Interviewer: The target is a transcriptional repressor from Opitutae, possibly just one domain of it.

Target sequence: MQRHTRQGTAIREIVQQSERPLTASEIHRRAIGKLPNLGLATTYRHLRKLESEDRLVGVDYPGQPTRYEWADGEQKIHFGCRSCEKLFAVEEGDDFKEPKPPKLPHGYQVNGGEWILYGTCPACSSSQSSVTPSNS

Starting binder: SDKYKNLRIEVVLRRLKSGKFNMKIRLERLVPPYFSQTIYVSGVEEKDIMDVFEAFVDSFLAQ

This is the structural model for those sequences.
């Protein structure tokens, strides 16, 4: 019981403090720094439990493992490259307006979410600066 | 009739033991500017599912 509480607390803190959604493997790698005997399967079980309790949100990206982020009611913002399909964290700035959360009827409230902008990431944009087409 | 014409819509409903639903709704624009928004709403009564969905669609389109 105490062992599972310490494991659950470590996993929760890692996800809560992360600046981006993390895979179970990434969470496990960070957790074994404090709990070297923690297994990946046990990490998965804690993540599934927290998700079932609506404490975490699993973010499903095509062709990639599920990523987990904290379900704190905050709308999360990411940038998706249409060329390489990678997902990046978006920093707020003058060119980006934070989306308004929807107002829902009957007293319902959003308890998690994400907003994804689509475009071309810097690496893919750099390949666009070539002016010479190639057939080979 | 074509309110949804330029949208991709993904809805996932998970029935709870209480008979209520957890909803995941993803809306994506298929014309510029390209973006998507996903929301998670917990404990939605079956009779309210469409009201929640339509409110989110209206909010998304107003952006």
């Amino acid at each position: 019981m105490q062992r599972h509480t310490r494991q659950g607390t470590a996993i929760r803190e890692i996800v809560q403090q992360s600046e981006r959604p993390l895979t179970a493997s990434e969470i496990h790698r960070r957790a074994i720094g404090k709990l070297p005997n923690l297994g990946l399967a046990t990490t998965y079980r804690h993540l599934r439990k927290l998700e079932s309790e609506d404490r975490l949100v699993g973010v499903d990206y095509p062709g990639q493992p599920t990523r987990y982020e904290w379900a704190d009611g905050e709308q999360k913002i990411h940038f998706g490259c249409r060329s390489c399909e990678k997902l990046f964290a978006v920093e707020e700035g003058d060119d980006f307006k934070e989306p308004k959360p929807p107002k829902l009827p009957h007293g319902y409230q959003v308890n998690g979410g994400e907003w994804i902008l689509y475009g071309t990431c810097p690496a893919c944009s750099s390949s666009q600066s070539s002016v010479t087409p190639s057939n080979s | 009739s074509d309110k949804y014409k330029n949208l991709r819509i993904e809805v996932v409903l998970r029935r709870l033991k209480s008979g209520k639903f957890n909803m995941k709704i993803r809306l994506e624009r298929l014309v510029p500017p390209y973006f998507s928004q996903t929301i998670y709403v917990s404990g939605v009564e079956e009779k309210d599912i469409m009201d929640v969905f339509e409110a989110f669609v209206d909010s998304f389109l107003a952006q």

Designer: All structures and binding effects here are computational predictions, with no experimental measurements behind them.

Interviewer: The first mutant is Y34→W. The binder's loop residue Y34 rests against target R82 and Y118, and its backbone hydrogen-bonds to that of Y118. Does this raise predicted binding?

Designer: It doesn't; predicted binding is flat. Tryptophan keeps the same contacts, while binder E28 loses touch with Y118. The larger ring seems to add nothing useful, so the starting binder remains the working design.

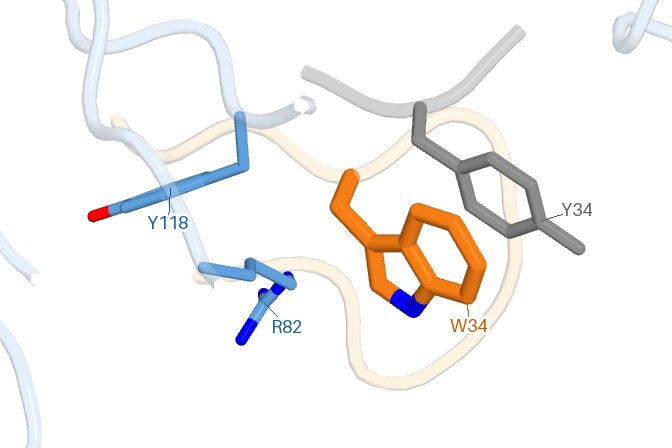
Y34→W beside target R82 and Y118, with the old side chain gray, the new one orange and target residues blue. Throughout, dashed lines are the polar contacts of just the one model drawn; a bond that most other predictions lack is treated as absent in the text.

Interviewer: Take K24→T/I39→F, on neighbouring binder strands. K24 only grazes target D60, while I39 sits against target P102 and V110. Is the modelled binding better or worse?

Designer: Worse, so both are dropped. T24 has no lasting contact, and F39 lies against target P101 and P102, leaving V110. Binder F56 gains target L104 and V110, but binder V41 loses target Y108. The ring may disturb the hydrophobic packing, though losing the positive charge near D60 could also matter.

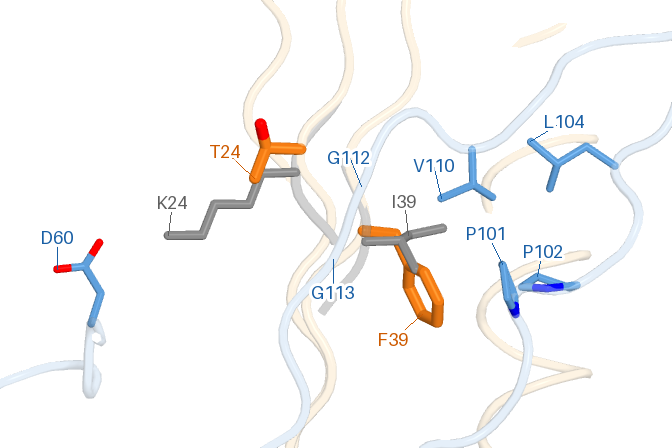
K24→T/I39→F with target D60, P101, P102 and V110.

Interviewer: Binder E28, on the second strand, leans on target Y118. Is E28→Y predicted to be favourable or unfavourable?

Designer: Neither; it looks neutral. Tyrosine still meets Y118 and adds a hydrogen bond to target Y61, while binder R26 picks up target D60. The added contacts bring no computed gain, and E28 stays.

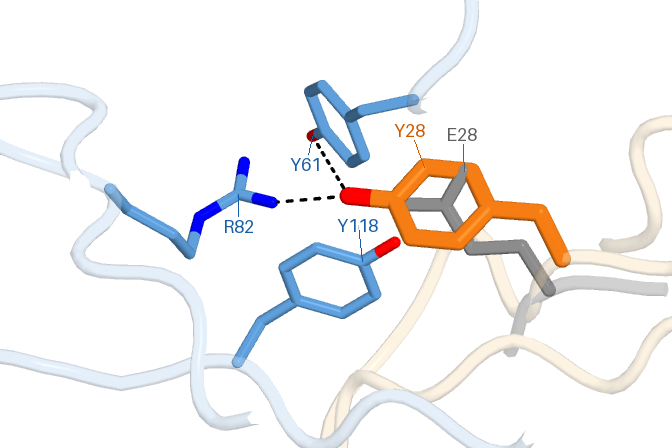
E28→Y near target Y61, R82 and Y118.

Interviewer: Binder Q37, on the third strand, touches target W115. Is Q37→Y expected to bind worse?

Designer: No, better, and it joins the working design. Tyrosine keeps W115 and also reaches target P99, P102 and E114. A less polar side chain probably suits this surface of tryptophan and proline rings better than glutamine's amide.

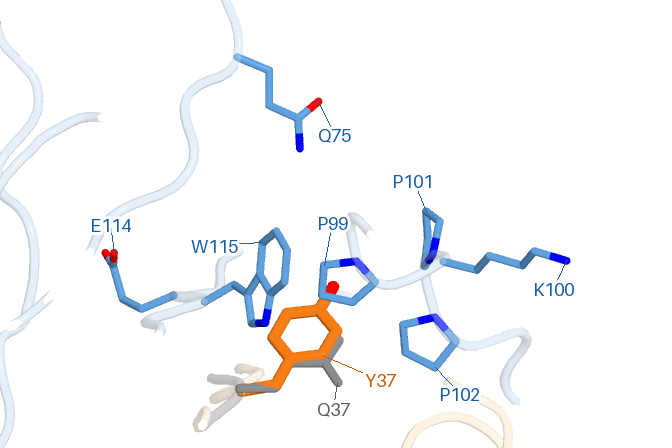
Q37→Y among target P99, P102, E114 and W115.

Interviewer: Next is F35→R/G43→S, both on that binder strand. F35 lies against target W115 and L117, and G43 hardly reaches target Y108. Does the pair raise predicted binding?

Designer: It doesn't; it lowers it, and neither is kept. Both new residues touch what the old ones did. I suspect the cost of putting arginine's charge on a hydrophobic patch, but the serine could contribute too.

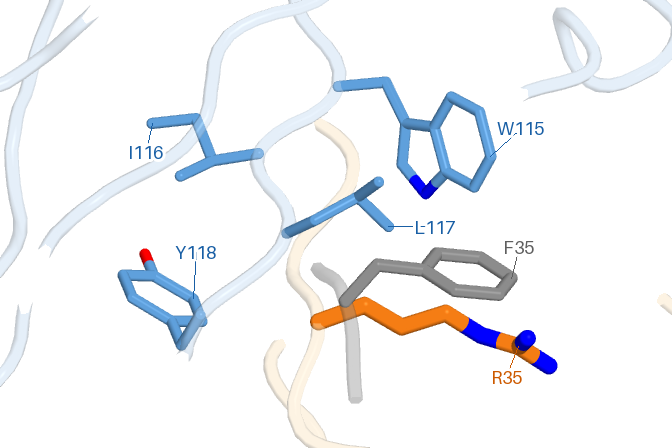
F35→R beside target W115 and L117.

Interviewer: In the working design, the binder's second-strand R26 rests on target P62. Would R26→M be predicted to bind better or worse?

Designer: Better, so M26 is carried forward. Methionine also rests on P62, and binder Y37 loses its contact with target P102. The contacts alone don't explain the gain, but a flexible, uncharged side chain may cover the proline without the cost of partly burying a charge.

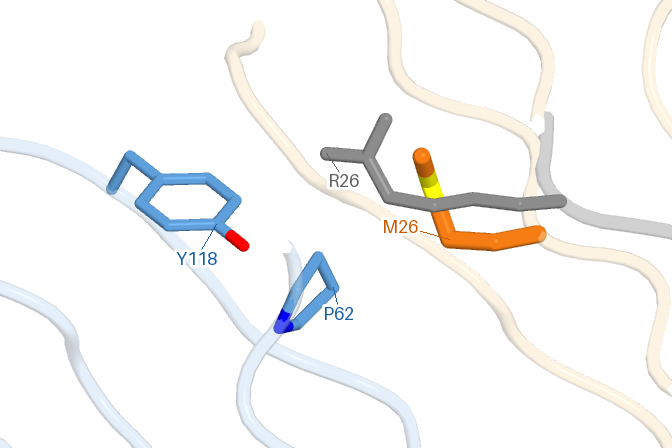
R26→M near target P62 and Y118.

Interviewer: D48, in the binder's helix, touches target H106 and Y108 and hydrogen-bonds to Y108. Is D48→S favourable or unfavourable in the model?

Designer: Neither, so D48 remains. Serine still touches Y108 but gives up the hydrogen bond and H106, while binder Y37 regains target P102. The aspartate's extra contacts appear dispensable.

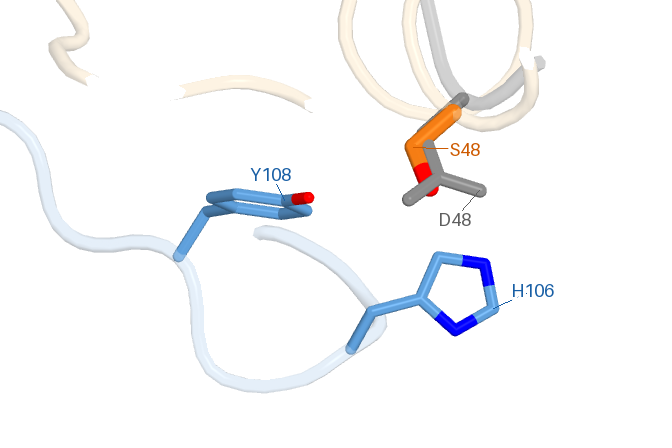
D48→S beside target H106 and Y108.

Interviewer: Consider K24→R/Q63→M. Binder K24 now forms a salt bridge with target D60, and Q63, at the binder's C-terminus, touches target P99. Is this mutant expected to bind worse?

Designer: No, better, and both replacements enter the working design. Each keeps its partner. Arginine may engage the carboxylate more effectively, and methionine may suit the nonpolar proline ring, but since they arrive together I can't credit either alone.

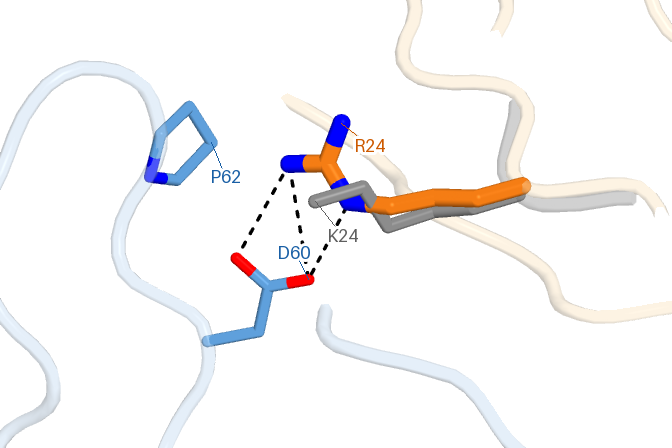
K24→R near target D60 and P62.

Interviewer: The binder's third-strand S36 pairs its backbone with target I116, and both touches and hydrogen-bonds to target Y118. Does S36→H raise predicted binding?

Designer: It doesn't; it lowers it sharply, so serine stays. Histidine keeps those interactions and adds packing against target P62 and I116. The likely problem is crowding, with a ring wedged where the two strands meet. More contacts need not mean a better fit.

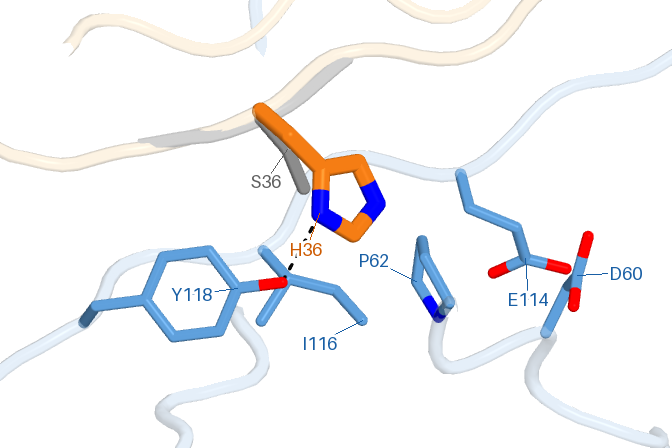
S36→H among target P62, I116 and Y118.

Interviewer: What about Y34→W/D48→E? Binder Y34 now makes just its backbone bond to target Y118, and D48 still holds target H106 and Y108. Better or worse, by prediction?

Designer: Neither, it's about the same, and the working design stands. The contacts are unchanged, including the hydrogen bond from position 48 to Y108. A backbone bond can survive a change of ring, and the longer acid apparently does the same job as the shorter.

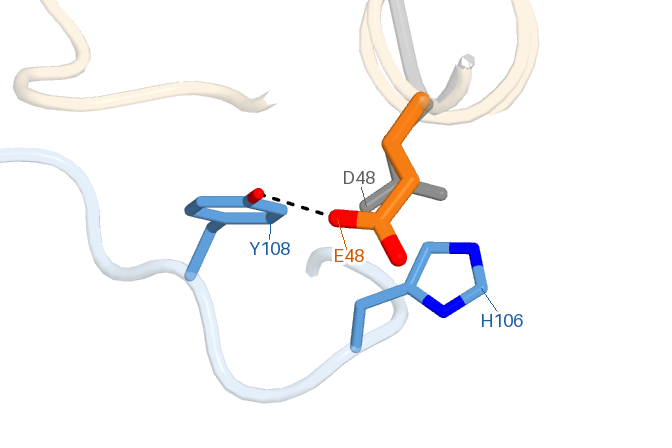
D48→E beside target H106 and Y108.

Interviewer: In K20→L/I39→L, the binder's second-strand K20 has no lasting target contact, while I39 meets target P102 and V110. Is that computed to be favourable or unfavourable?

Designer: It looks neutral, and neither is adopted. L20 makes no stable contact either, and L39 keeps both partners. Binder Y37 gains target G113 as binder V41 loses target Y108. Leucine probably fits because it matches isoleucine in size and hydrophobicity.

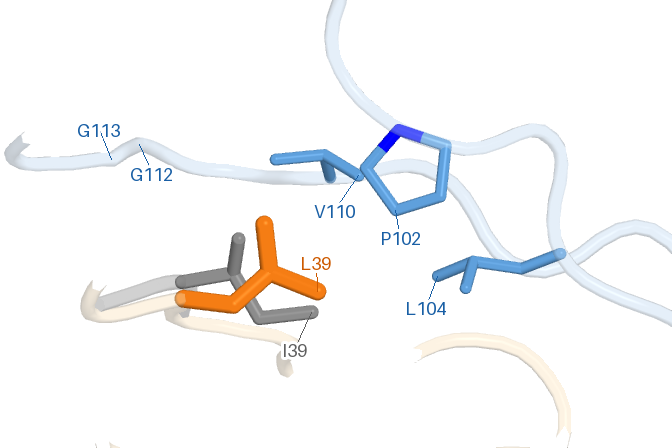
I39→L near target P102, L104 and V110.

Interviewer: Then V44→L/V52→I. Binder V44 ends the third strand against target Y108, and helix residue V52 touches target L104 and Y108. Will the modelled binding be worse?

Designer: No, about equal, so the valines stay. Both replacements keep their contacts, and I52 adds target P105. This patch seems to accept slightly larger aliphatic side chains without rewarding them.

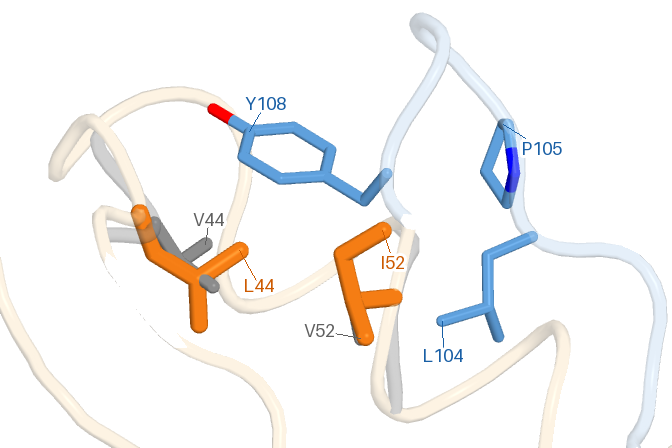
V44→L/V52→I beside target L104, P105 and Y108.

Interviewer: Binder Y37 now hydrogen-bonds to the backbone of target P99 and lies against P99, E114 and W115. Does Y37→I raise predicted binding?

Designer: It doesn't; predicted binding is level, and Y37 is retained. Isoleucine touches only W115. That suggests tyrosine's advantage over glutamine comes from hydrophobic character beside W115, more than from its reach or its hydroxyl.

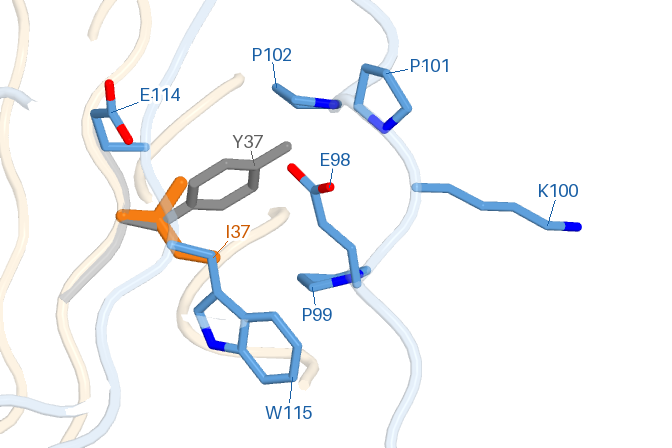
Y37→I near target P99, E114 and W115.

Interviewer: In T38→H/V52→F, binder T38 pairs its backbone with target E114, and V52 sits against target L104 and Y108. Is the prediction better or worse?

Designer: Far worse, and both are left behind. The model cannot place this binder with confidence, so I can't describe new contacts. Either ring might be too bulky, one at the strand pairing and the other where the helix meets the target, but that is a guess.

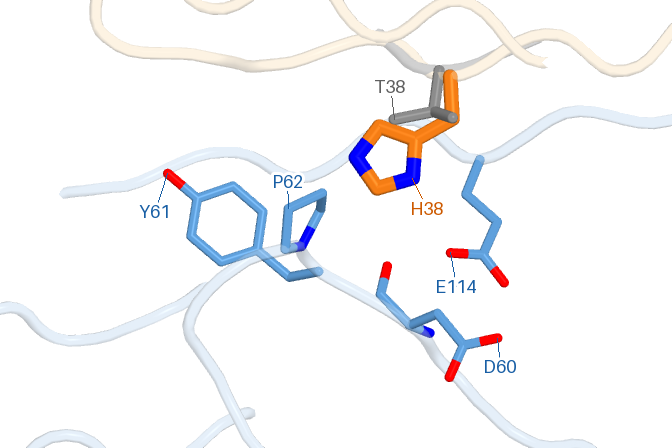
T38→H near target D60, Y61, P62 and E114.

Interviewer: The binder's loop residue E45 hydrogen-bonds through its backbone to target Y108. Is E45→K favourable or unfavourable for predicted binding?

Designer: Neither, so E45 stays. Lysine makes the same bond. Reversing the charge probably matters little because the contact belongs to the main chain.

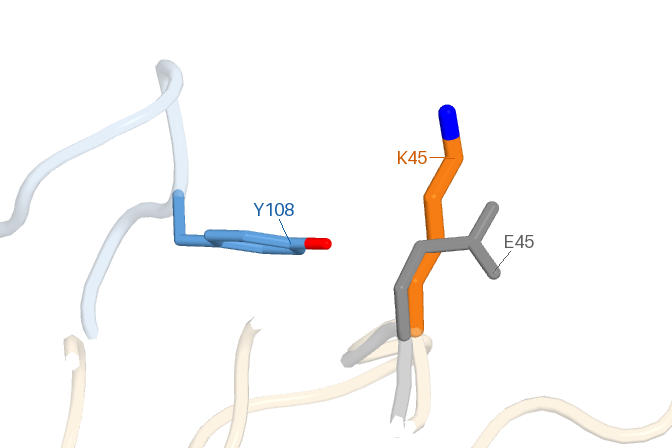
E45→K beside target Y108.

Interviewer: Binder F56, in the helix, lies against target P102. Is F56→I expected to bind worse?

Designer: Yes, worse, and phenylalanine stays. Isoleucine touches target L104 instead of P102, and binder V41 loses target Y108. Aromatic rings often stack well on proline, and the smaller, branched side chain probably leaves that surface less well covered.

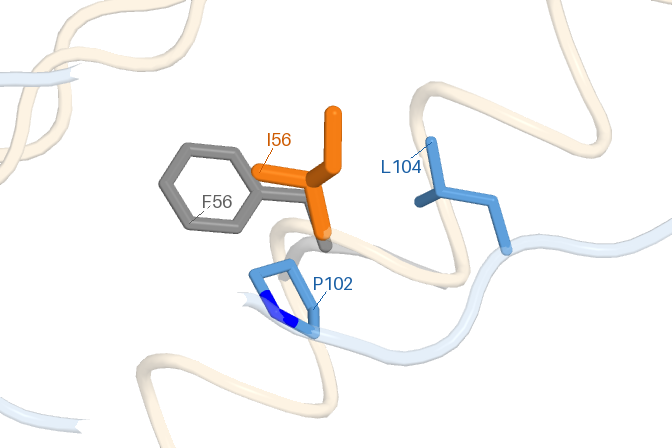
F56→I near target P102 and L104.

Interviewer: Take S36→A/I39→F. Binder S36 bonds to target I116 and Y118, and I39 contacts target P102 and V110. Does this raise predicted binding?

Designer: It doesn't; it lowers it greatly, so neither is kept. Alanine retains the backbone bond to I116 but loses Y118, and F39 keeps only P102. Binder Y37 gains target E98 and G113, but binder R24 and Y40 lose their bonds to target D60, and binder V41 loses target Y108. The missing hydroxyl and the bulky ring may both hurt; I can't separate them.

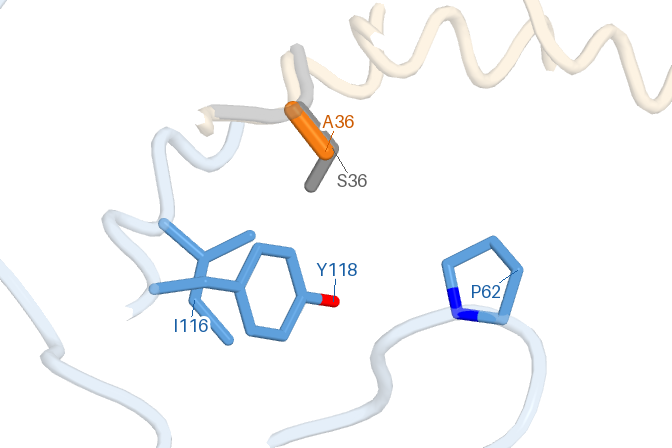
S36→A near target P62, I116 and Y118.

Interviewer: With E45→I, the old binder residue again offers only its backbone bond to target Y108. Is modelled binding better or worse?

Designer: Neither, it's about the same, and the working design is unchanged. The bond persists, so acidic, basic and hydrophobic side chains all seem acceptable here.

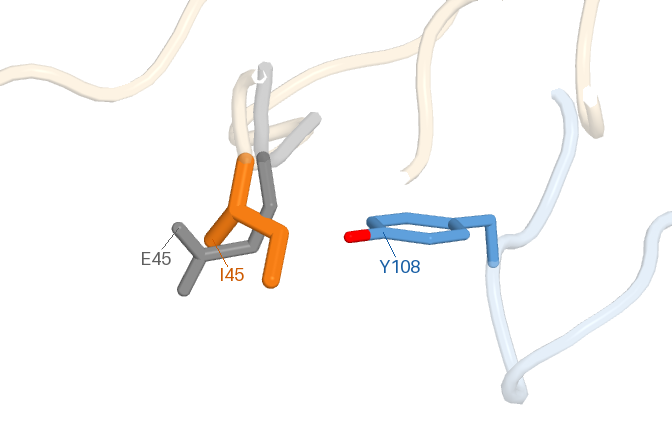
E45→I beside target Y108.

Interviewer: Which design comes out best overall?

Designer: The one carrying K24→R/R26→M/Q37→Y/Q63→M. It is predicted to bind far better than the starting binder, with a confidently modelled interface.

Final binder: SDKYKNLRIEVVLRRLKSGKFNMRIMLERLVPPYFSYTIYVSGVEEKDIMDVFEAFVDSFLAM

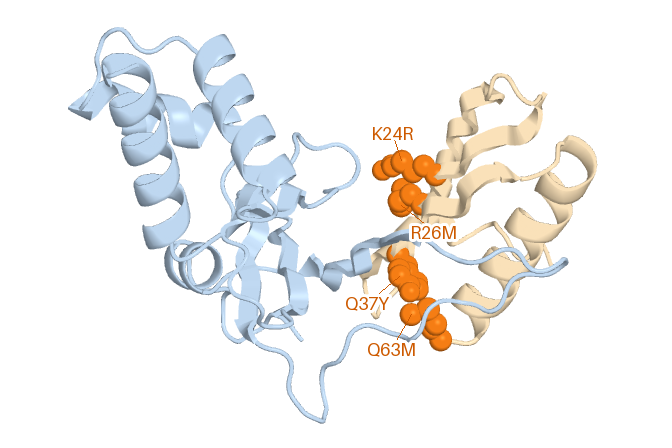
The final complex, with the target pale blue, the binder pale orange and side chains that differ from the start as orange spheres.

Interviewer: What does this target want from a binder?

Designer: The predictions favour a strand that pairs with the target's backbone from N111 to Y118, through binder positions 34, 36, 38 and 40. At 36 they prefer serine, small yet able to hydrogen-bond to target Y118. The alternating positions are best hydrophobic: phenylalanine at 35 against target W115 and L117, tyrosine or isoleucine at 37 against W115, and isoleucine or leucine at 39 against target P102 and V110.

From the binder's helix, they favour an aromatic ring at 56 on target P102 and a modest aliphatic residue at 52 by target L104 and Y108. The best design also has arginine at 24 facing target D60, and methionines at 26 and 63 on target P62 and P99. Binder positions 28, 34, 45 and 48 tolerate the replacements tried.

The models argue against histidine at 36 and isoleucine at 56. With less certainty, because these come in paired replacements, avoid alanine at 36, a charge at 35, and bulky rings at 38, 39 or 52.